Biochemist: The target is a helix-turn-helix domain protein from Bacillota: MNVNKLKGKIVENEMNIRELAEKIGVDRSTLYRKLNNKGDTLSIKEANRIVYVLNLTKEEATAIFFNIDVASCAKKESEKGVECF

The starting minibinder is: STERDFLEALDRGIRLARQERLPEEIRRILREARRAALEEPSIRRLVRKTRRAFARNDRVEERLMASEPNRPSESQRRALIAIAALLMAIINQ

A model of the two together, with the target as the first chain:
Amino acid sequence: MNVNKLKGKIVENEMNIRELAEKIGVDRSTLYRKLNNKGDTLSIKEANRIVYVLNLTKEEATAIFFNIDVASCAKKESEKGVECF
Amino acid sequence: STERDFLEALDRGIRLARQERLPEEIRRILREARRAALEEPSIRRLVRKTRRAFARNDRVEERLMASEPNRPSESQRRALIAIAALLMAIINQ
């Protein structure tokens, strides 16, 4: 998981990690720990709630969760459907 | 369209599930979701069916994590999470 991109989306939604934890029903210290471990310990339920609460697009969810270099992946997907930048 | 994006995401998910050798039960869920998406004319019903499939998938994940011989690897877990997150993002659009 690309944790830095997830944190960027949290800030864009005018939240912090504590507020996100509240909205998805996870203890704050637990969420901090999971994000520090690159999100490898997230459950499917937790990931789906993050997508819902942050209103992530398919491009954003791909960039965060598919562990793909966003610059490279976004260029390929842009050529097939949506302009990057 | 949401339906086209959903089918493309399912195709990507099925390929990733094969590559990561996800359990057959999970791969069956993905194939069933794809078939349902092709047959379902209503986006609202597709969203409802997808949310039910996520609930089933969560139970399968819980059972696999409790069983040491069948516990998914870190790469398999990352694949499961990525597929679920992409599908959720699409049905929320």

Structural biologist: All structures and binding outcomes here are computed predictions, not measurements.

Biochemist: Binder Glu74 sits near the like-charged target Asp40, and binder Leu86 rests on target Lys58 and Phe66. Does E74R with L86V tend to improve or spoil binding?

Structural biologist: It tends to improve predicted binding, so this becomes the current lead. Arg74 only grazes Asp40, while Val86 meets target Ala61, Thr62, Phe66 and Phe85. Less repulsion or a better fit could be responsible.

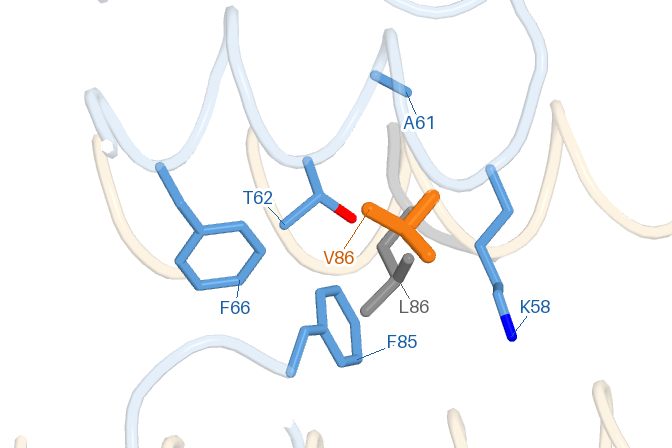
L86V is shown with the old side chain gray, the new orange, and target Lys58, Ala61, Thr62, Phe66 and Phe85 blue. Throughout, dashed lines are the polar contacts of just the one model drawn; the description keeps to bonds found in a majority of the models.

Biochemist: Binder Val47 has no steady target contact, while Ala82 lies against target Phe65 and Phe66. What happens to affinity with V47S and A82N?

Structural biologist: Predicted affinity falls sharply, and no reliable complex emerges. Asparagine may suit those aromatic rings poorly, or serine may destabilize binder helix 3.

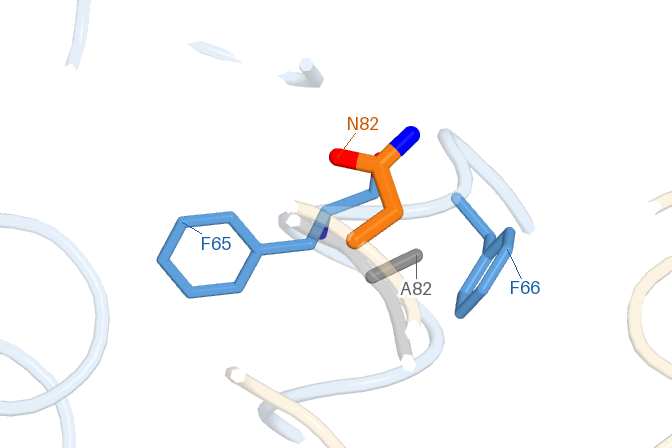
A82N is shown beside target Phe65 and Phe66.

Biochemist: Binder Asp58 touches target Lys45, and binder Met88 touches target Asn48 and Val51. Is the D58S, M88R mutant a poorer binder than the current lead?

Structural biologist: Yes, far poorer in the prediction, with no convincing placement. Putting a charge against Val51 may be costly, but neither substitution is isolated.

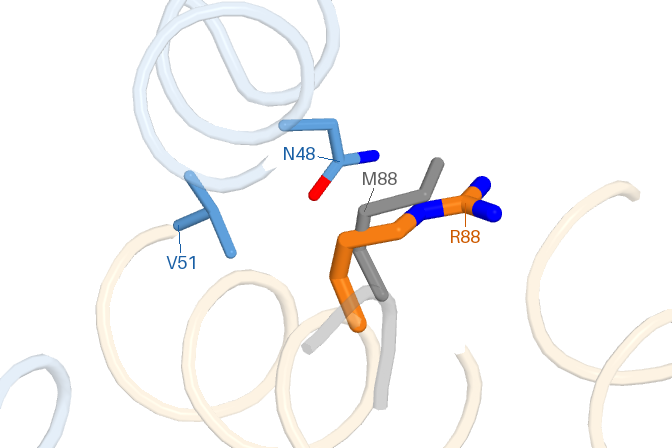
M88R is shown with target Asn48 and Val51.

Biochemist: Binder Arg12 lies against target Phe85 and hydrogen-bonds to its backbone, while binder Phe54 brushes target Asn48. Do R12Y and F54N help or hurt?

Structural biologist: Together they badly hurt predicted binding, leaving the arrangement uncertain. Losing either arginine's hydrogen bond or phenylalanine's bulk might matter.

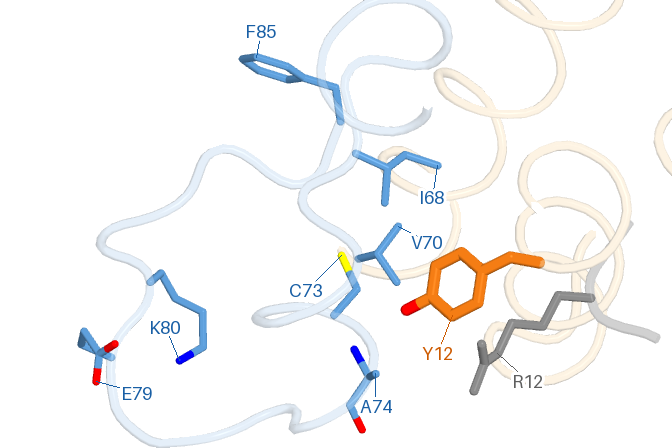
R12Y is shown amid target residues including Glu79, Lys80 and Phe85.

Biochemist: Leu16, in binder helix 1, contacts target Phe66. What does L16V do to affinity?

Structural biologist: Computed affinity rises, and the substitution is kept. Val16 touches the same ring, so the contacts alone don't explain the gain.

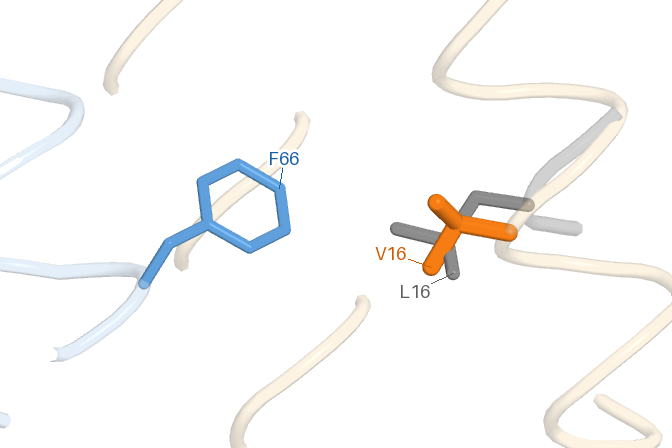
L16V is shown beside target Phe66.

Biochemist: Ala85, in binder helix 4, sits against target Phe65. Is A85V a poorer binder?

Structural biologist: Yes, it is predicted to be far poorer, with no dependable complex. There is probably too little room for a branched side chain.

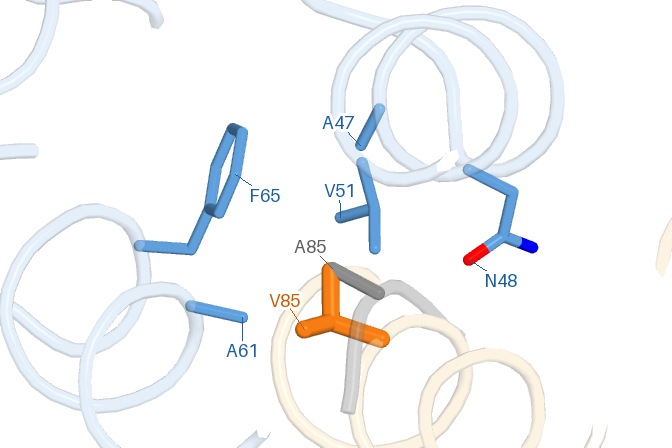
A85V is shown with target Ala47, Asn48, Val51, Ala61 and Phe65.

Biochemist: Binder Ile83 hardly reaches target Phe66. Does I83R improve or spoil binding?

Structural biologist: It severely spoils modelled binding, and the binder finds no clear position. A long, charged side chain may disrupt hydrophobic packing around helix 4.

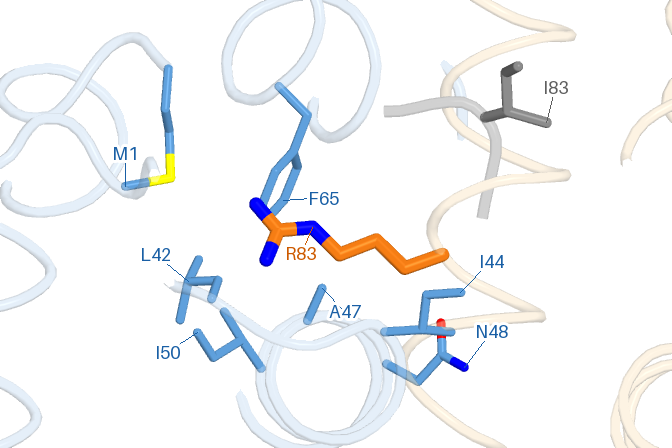
I83R is overlaid on the earlier design's pose, with target residues including Leu42, Ile44 and Phe65.

Biochemist: Binder Asn57 grazes target Ile44, and binder Ile81 meets target Leu42 and Phe65. How does affinity respond to N57L with I81V?

Structural biologist: Predicted affinity rises greatly, and both carry forward. Leu57 still only grazes Ile44, Val81 contacts target Ser43, Ile44 and Phe65, and binder Arg78 gains contact with target Asp40. The smaller valine may let helix 4 settle better, though either substitution could contribute.

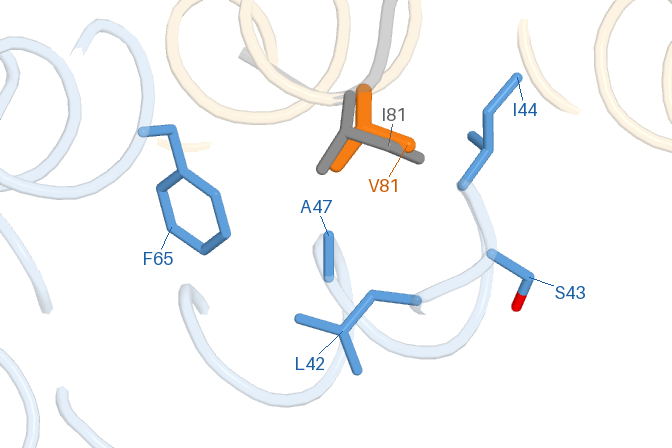
I81V is shown with target Leu42, Ser43, Ile44, Ala47 and Phe65.

Biochemist: Returning to binder Ala85, against target Phe65, does A85Q make a poorer binder?

Structural biologist: Yes, a far poorer one by prediction, without a trustworthy placement. Polar glutamine fares like nonpolar valine, suggesting that size is the problem.

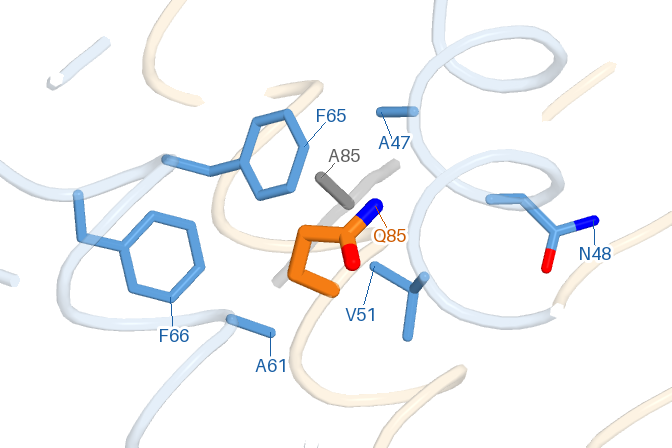
A85Q is shown with target residues including Val51, Phe65 and Phe66.

Biochemist: Binder Leu80 leans on target Ile44. Does L80D tend to help or harm binding?

Structural biologist: It greatly harms predicted binding, and no clear complex results. Aspartate presumably replaces a hydrophobic contact with a charge that is costly to bury.

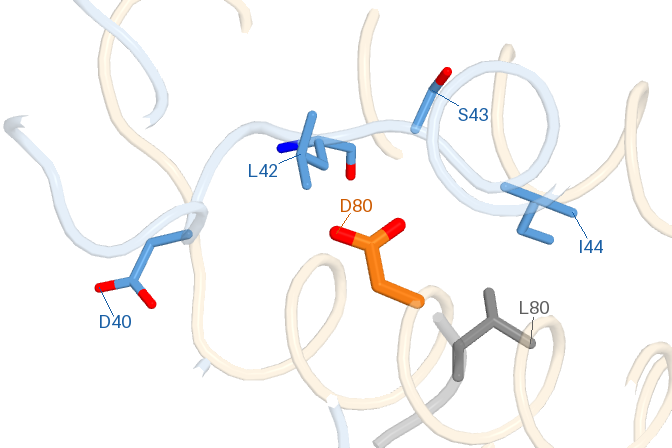
L80D is overlaid on the earlier design's pose, with target Asp40, Leu42, Ser43 and Ile44.

Biochemist: Binder Asp5 rests against target Lys58 and forms a salt bridge with it. What happens to affinity with D5E?

Structural biologist: Computed affinity holds about steady, so the current lead stays. Glu5 keeps the bridge, which may be what counts, although it nears the like-charged target Glu59 and binder Arg74 loses its packing against target Asp40.

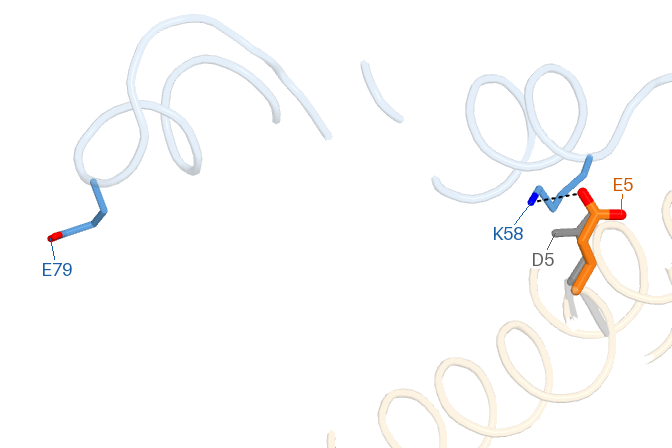
D5E is shown with target Lys58 and Glu79.

Biochemist: Binder Ala82 touches target Phe65 and Phe66, and binder Ala85 shares Phe65. Is the A82S, A85L mutant a poorer binder?

Structural biologist: Yes, far poorer as modelled. Ser82 keeps only Phe66, while Leu85 still meets Phe65. The binder shifts, gaining helix 3 contacts with target Ile44 and Asn48 but losing its Asp5 bridge and Arg78 contact. Added bulk probably displaces it.

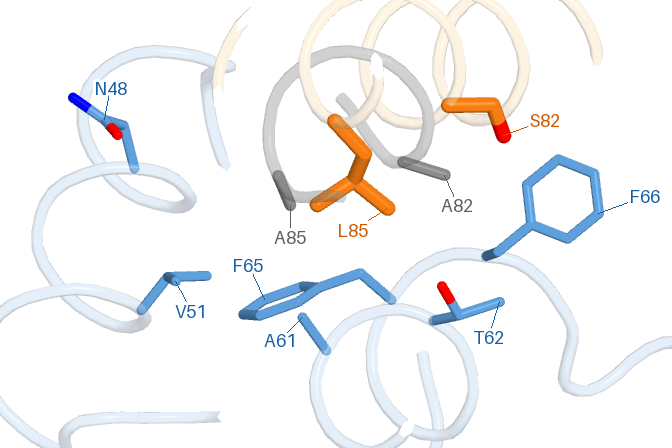
A85L and A82S are shown with target residues including Phe65 and Phe66.

Biochemist: Binder Asp5 pairs with target Lys58, and binder Val86 contacts target Ala61, Thr62 and Phe66. Do D5S and V86I improve or spoil binding?

Structural biologist: They spoil predicted binding. Ile86 keeps the same partners, but Ser5 scarcely reaches Lys58, so the lost salt bridge is a plausible cause.

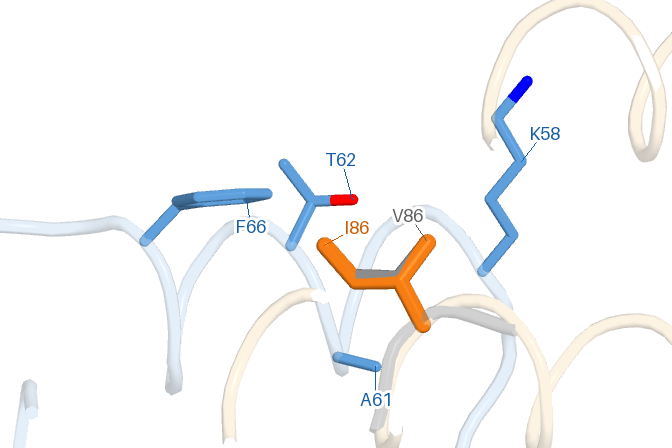
V86I is shown with target Lys58, Ala61, Thr62 and Phe66.

Biochemist: Starting from those same contacts, what do D5H and V86S do to affinity?

Structural biologist: Expected affinity falls steeply. His5 touches target Lys58 without a bridge, Ser86 only skims its neighbours, and binder Val81 leaves target Phe65. New contacts, including bridges from binder Glu8 and Asp58 to target Lys58 and Lys45 respectively, apparently cannot compensate.

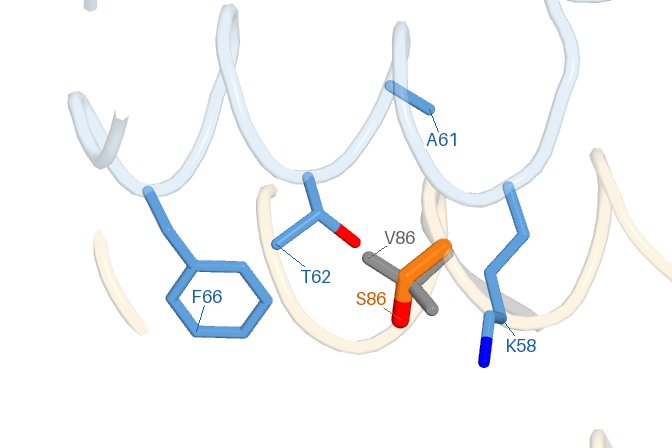
V86S is shown with target Lys58, Ala61, Thr62 and Phe66.

Biochemist: Binder Phe54 just brushes target Asn48. Is F54N alone a poorer binder than the current lead?

Structural biologist: No, it is predicted to bind better, and it is kept. Asn54 hydrogen-bonds to Asn48, likely a better polar match. Binder Glu8 bridges to target Lys58, and binder Asp58 meets target Ile44 and bridges to Lys45, though binder Val81 loses target Phe65. This points to R12Y as the trouble in the earlier pairing, albeit in a different background.

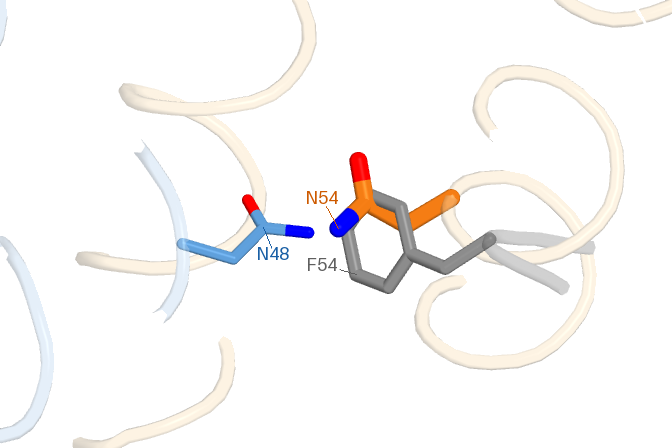
F54N is shown beside target Asn48.

Biochemist: Binder Asp58 has those Ile44 and Lys45 contacts, and binder Val81 touches target Ser43 and Ile44. Do D58L and V81I help or hurt?

Structural biologist: They seem to do neither in the prediction, so the current lead stands. Leu58 touches both partners without the bridge, and binder Glu62 also loses its bridge to Lys45. Ile81 meets target Leu42, Ser43 and Phe65. Extra packing may offset the lost charge pairs.

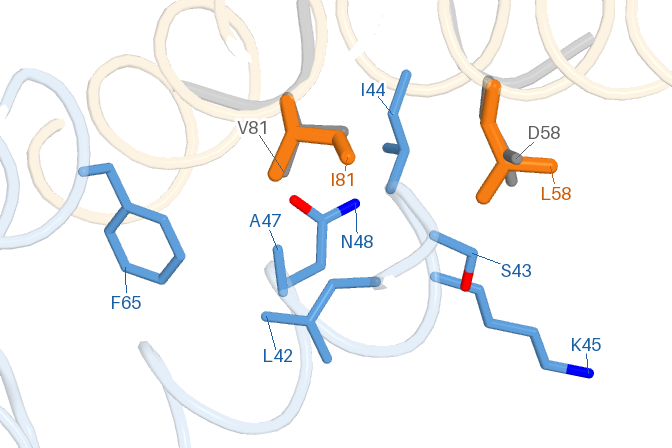
V81I and D58L are shown with target residues including Leu42, Ile44, Lys45 and Phe65.

Biochemist: Binder Leu80 rests on target Ile44, while binder Ala89 lightly touches target Val51, Leu56, Thr57, Lys58 and Ala61. What happens to affinity with L80M and A89E?

Structural biologist: Modelled affinity drops sharply. Met80 hardly reaches Ile44. Glu89 presses against those neighbours except Leu56 and hydrogen-bonds to the Lys58 backbone, but binder Asp5 and Ile90 stop packing against that lysine. Despite gains elsewhere, crowding or the loosened Ile44 contact may dominate.

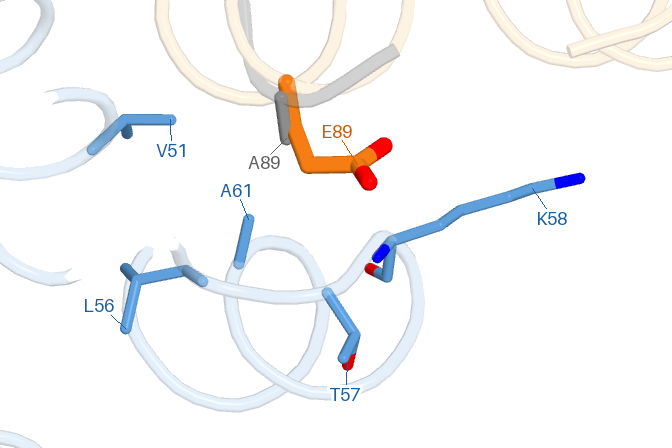
A89E is shown with target Val51, Leu56, Thr57, Lys58 and Ala61.

Biochemist: Binder Ala89 has those light contacts, and Ala82 lies against target Phe65 and Phe66. Is A82L with A89E a poorer binder?

Structural biologist: Yes, far poorer by prediction, with no reliable arrangement. Both add bulk where space is probably tight, so either could be responsible.

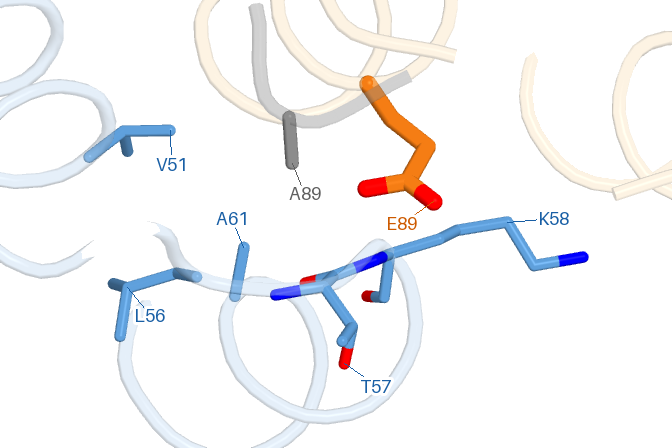
A89E is overlaid on the earlier design's pose, with target Val51, Leu56, Thr57, Lys58 and Ala61.

Biochemist: Which design ranks best overall?

Structural biologist: The one carrying L16V, F54N, N57L, E74R, I81V and L86V, which has a confidently modelled interface and is predicted to bind far better than the start: STERDFLEALDRGIRVARQERLPEEIRRILREARRAALEEPSIRRLVRKTRRANARLDRVEERLMASEPNRPSRSQRRALVAIAAVLMAIINQ

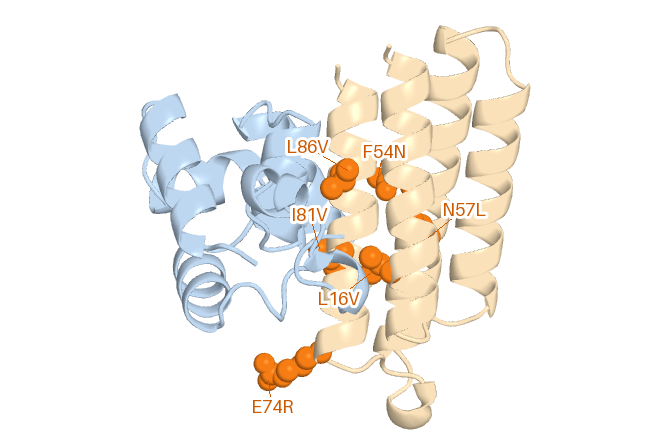
The final complex shows the target in pale blue and the binder in pale orange, with side chains that differ from the start as orange spheres.

Biochemist: What does this target want from a binder?

Structural biologist: The predictions favor a compact, nonpolar face on helix 4. Binder Ala82 and Ala85 lie against target Phe65, binder Leu80 and Val81 cover target Ile44, and binder Met88 meets target Asn48 and Val51. Binder Ile83 and Val86 contact target Phe66, joined by the binder's Arg12 and Val16 from helix 1.

Around that core, they favor complementary polar groups: binder Asp5 and Glu8 for target Lys58, binder Asp58 and Glu62 for target Lys45, binder Arg74 and Arg78 for target Asp40, and binder Asn54 for target Asn48. The Lys45 bridges appear exchangeable for packing.

They disfavor enlarging binder Ala85, or placing aspartate at binder position 80 or arginine at 83. Paired substitutions also suggest, less certainly, avoiding bulk at 82 and 89, arginine at 88, serine at 86, tyrosine at 12 and loss of the acid at 5.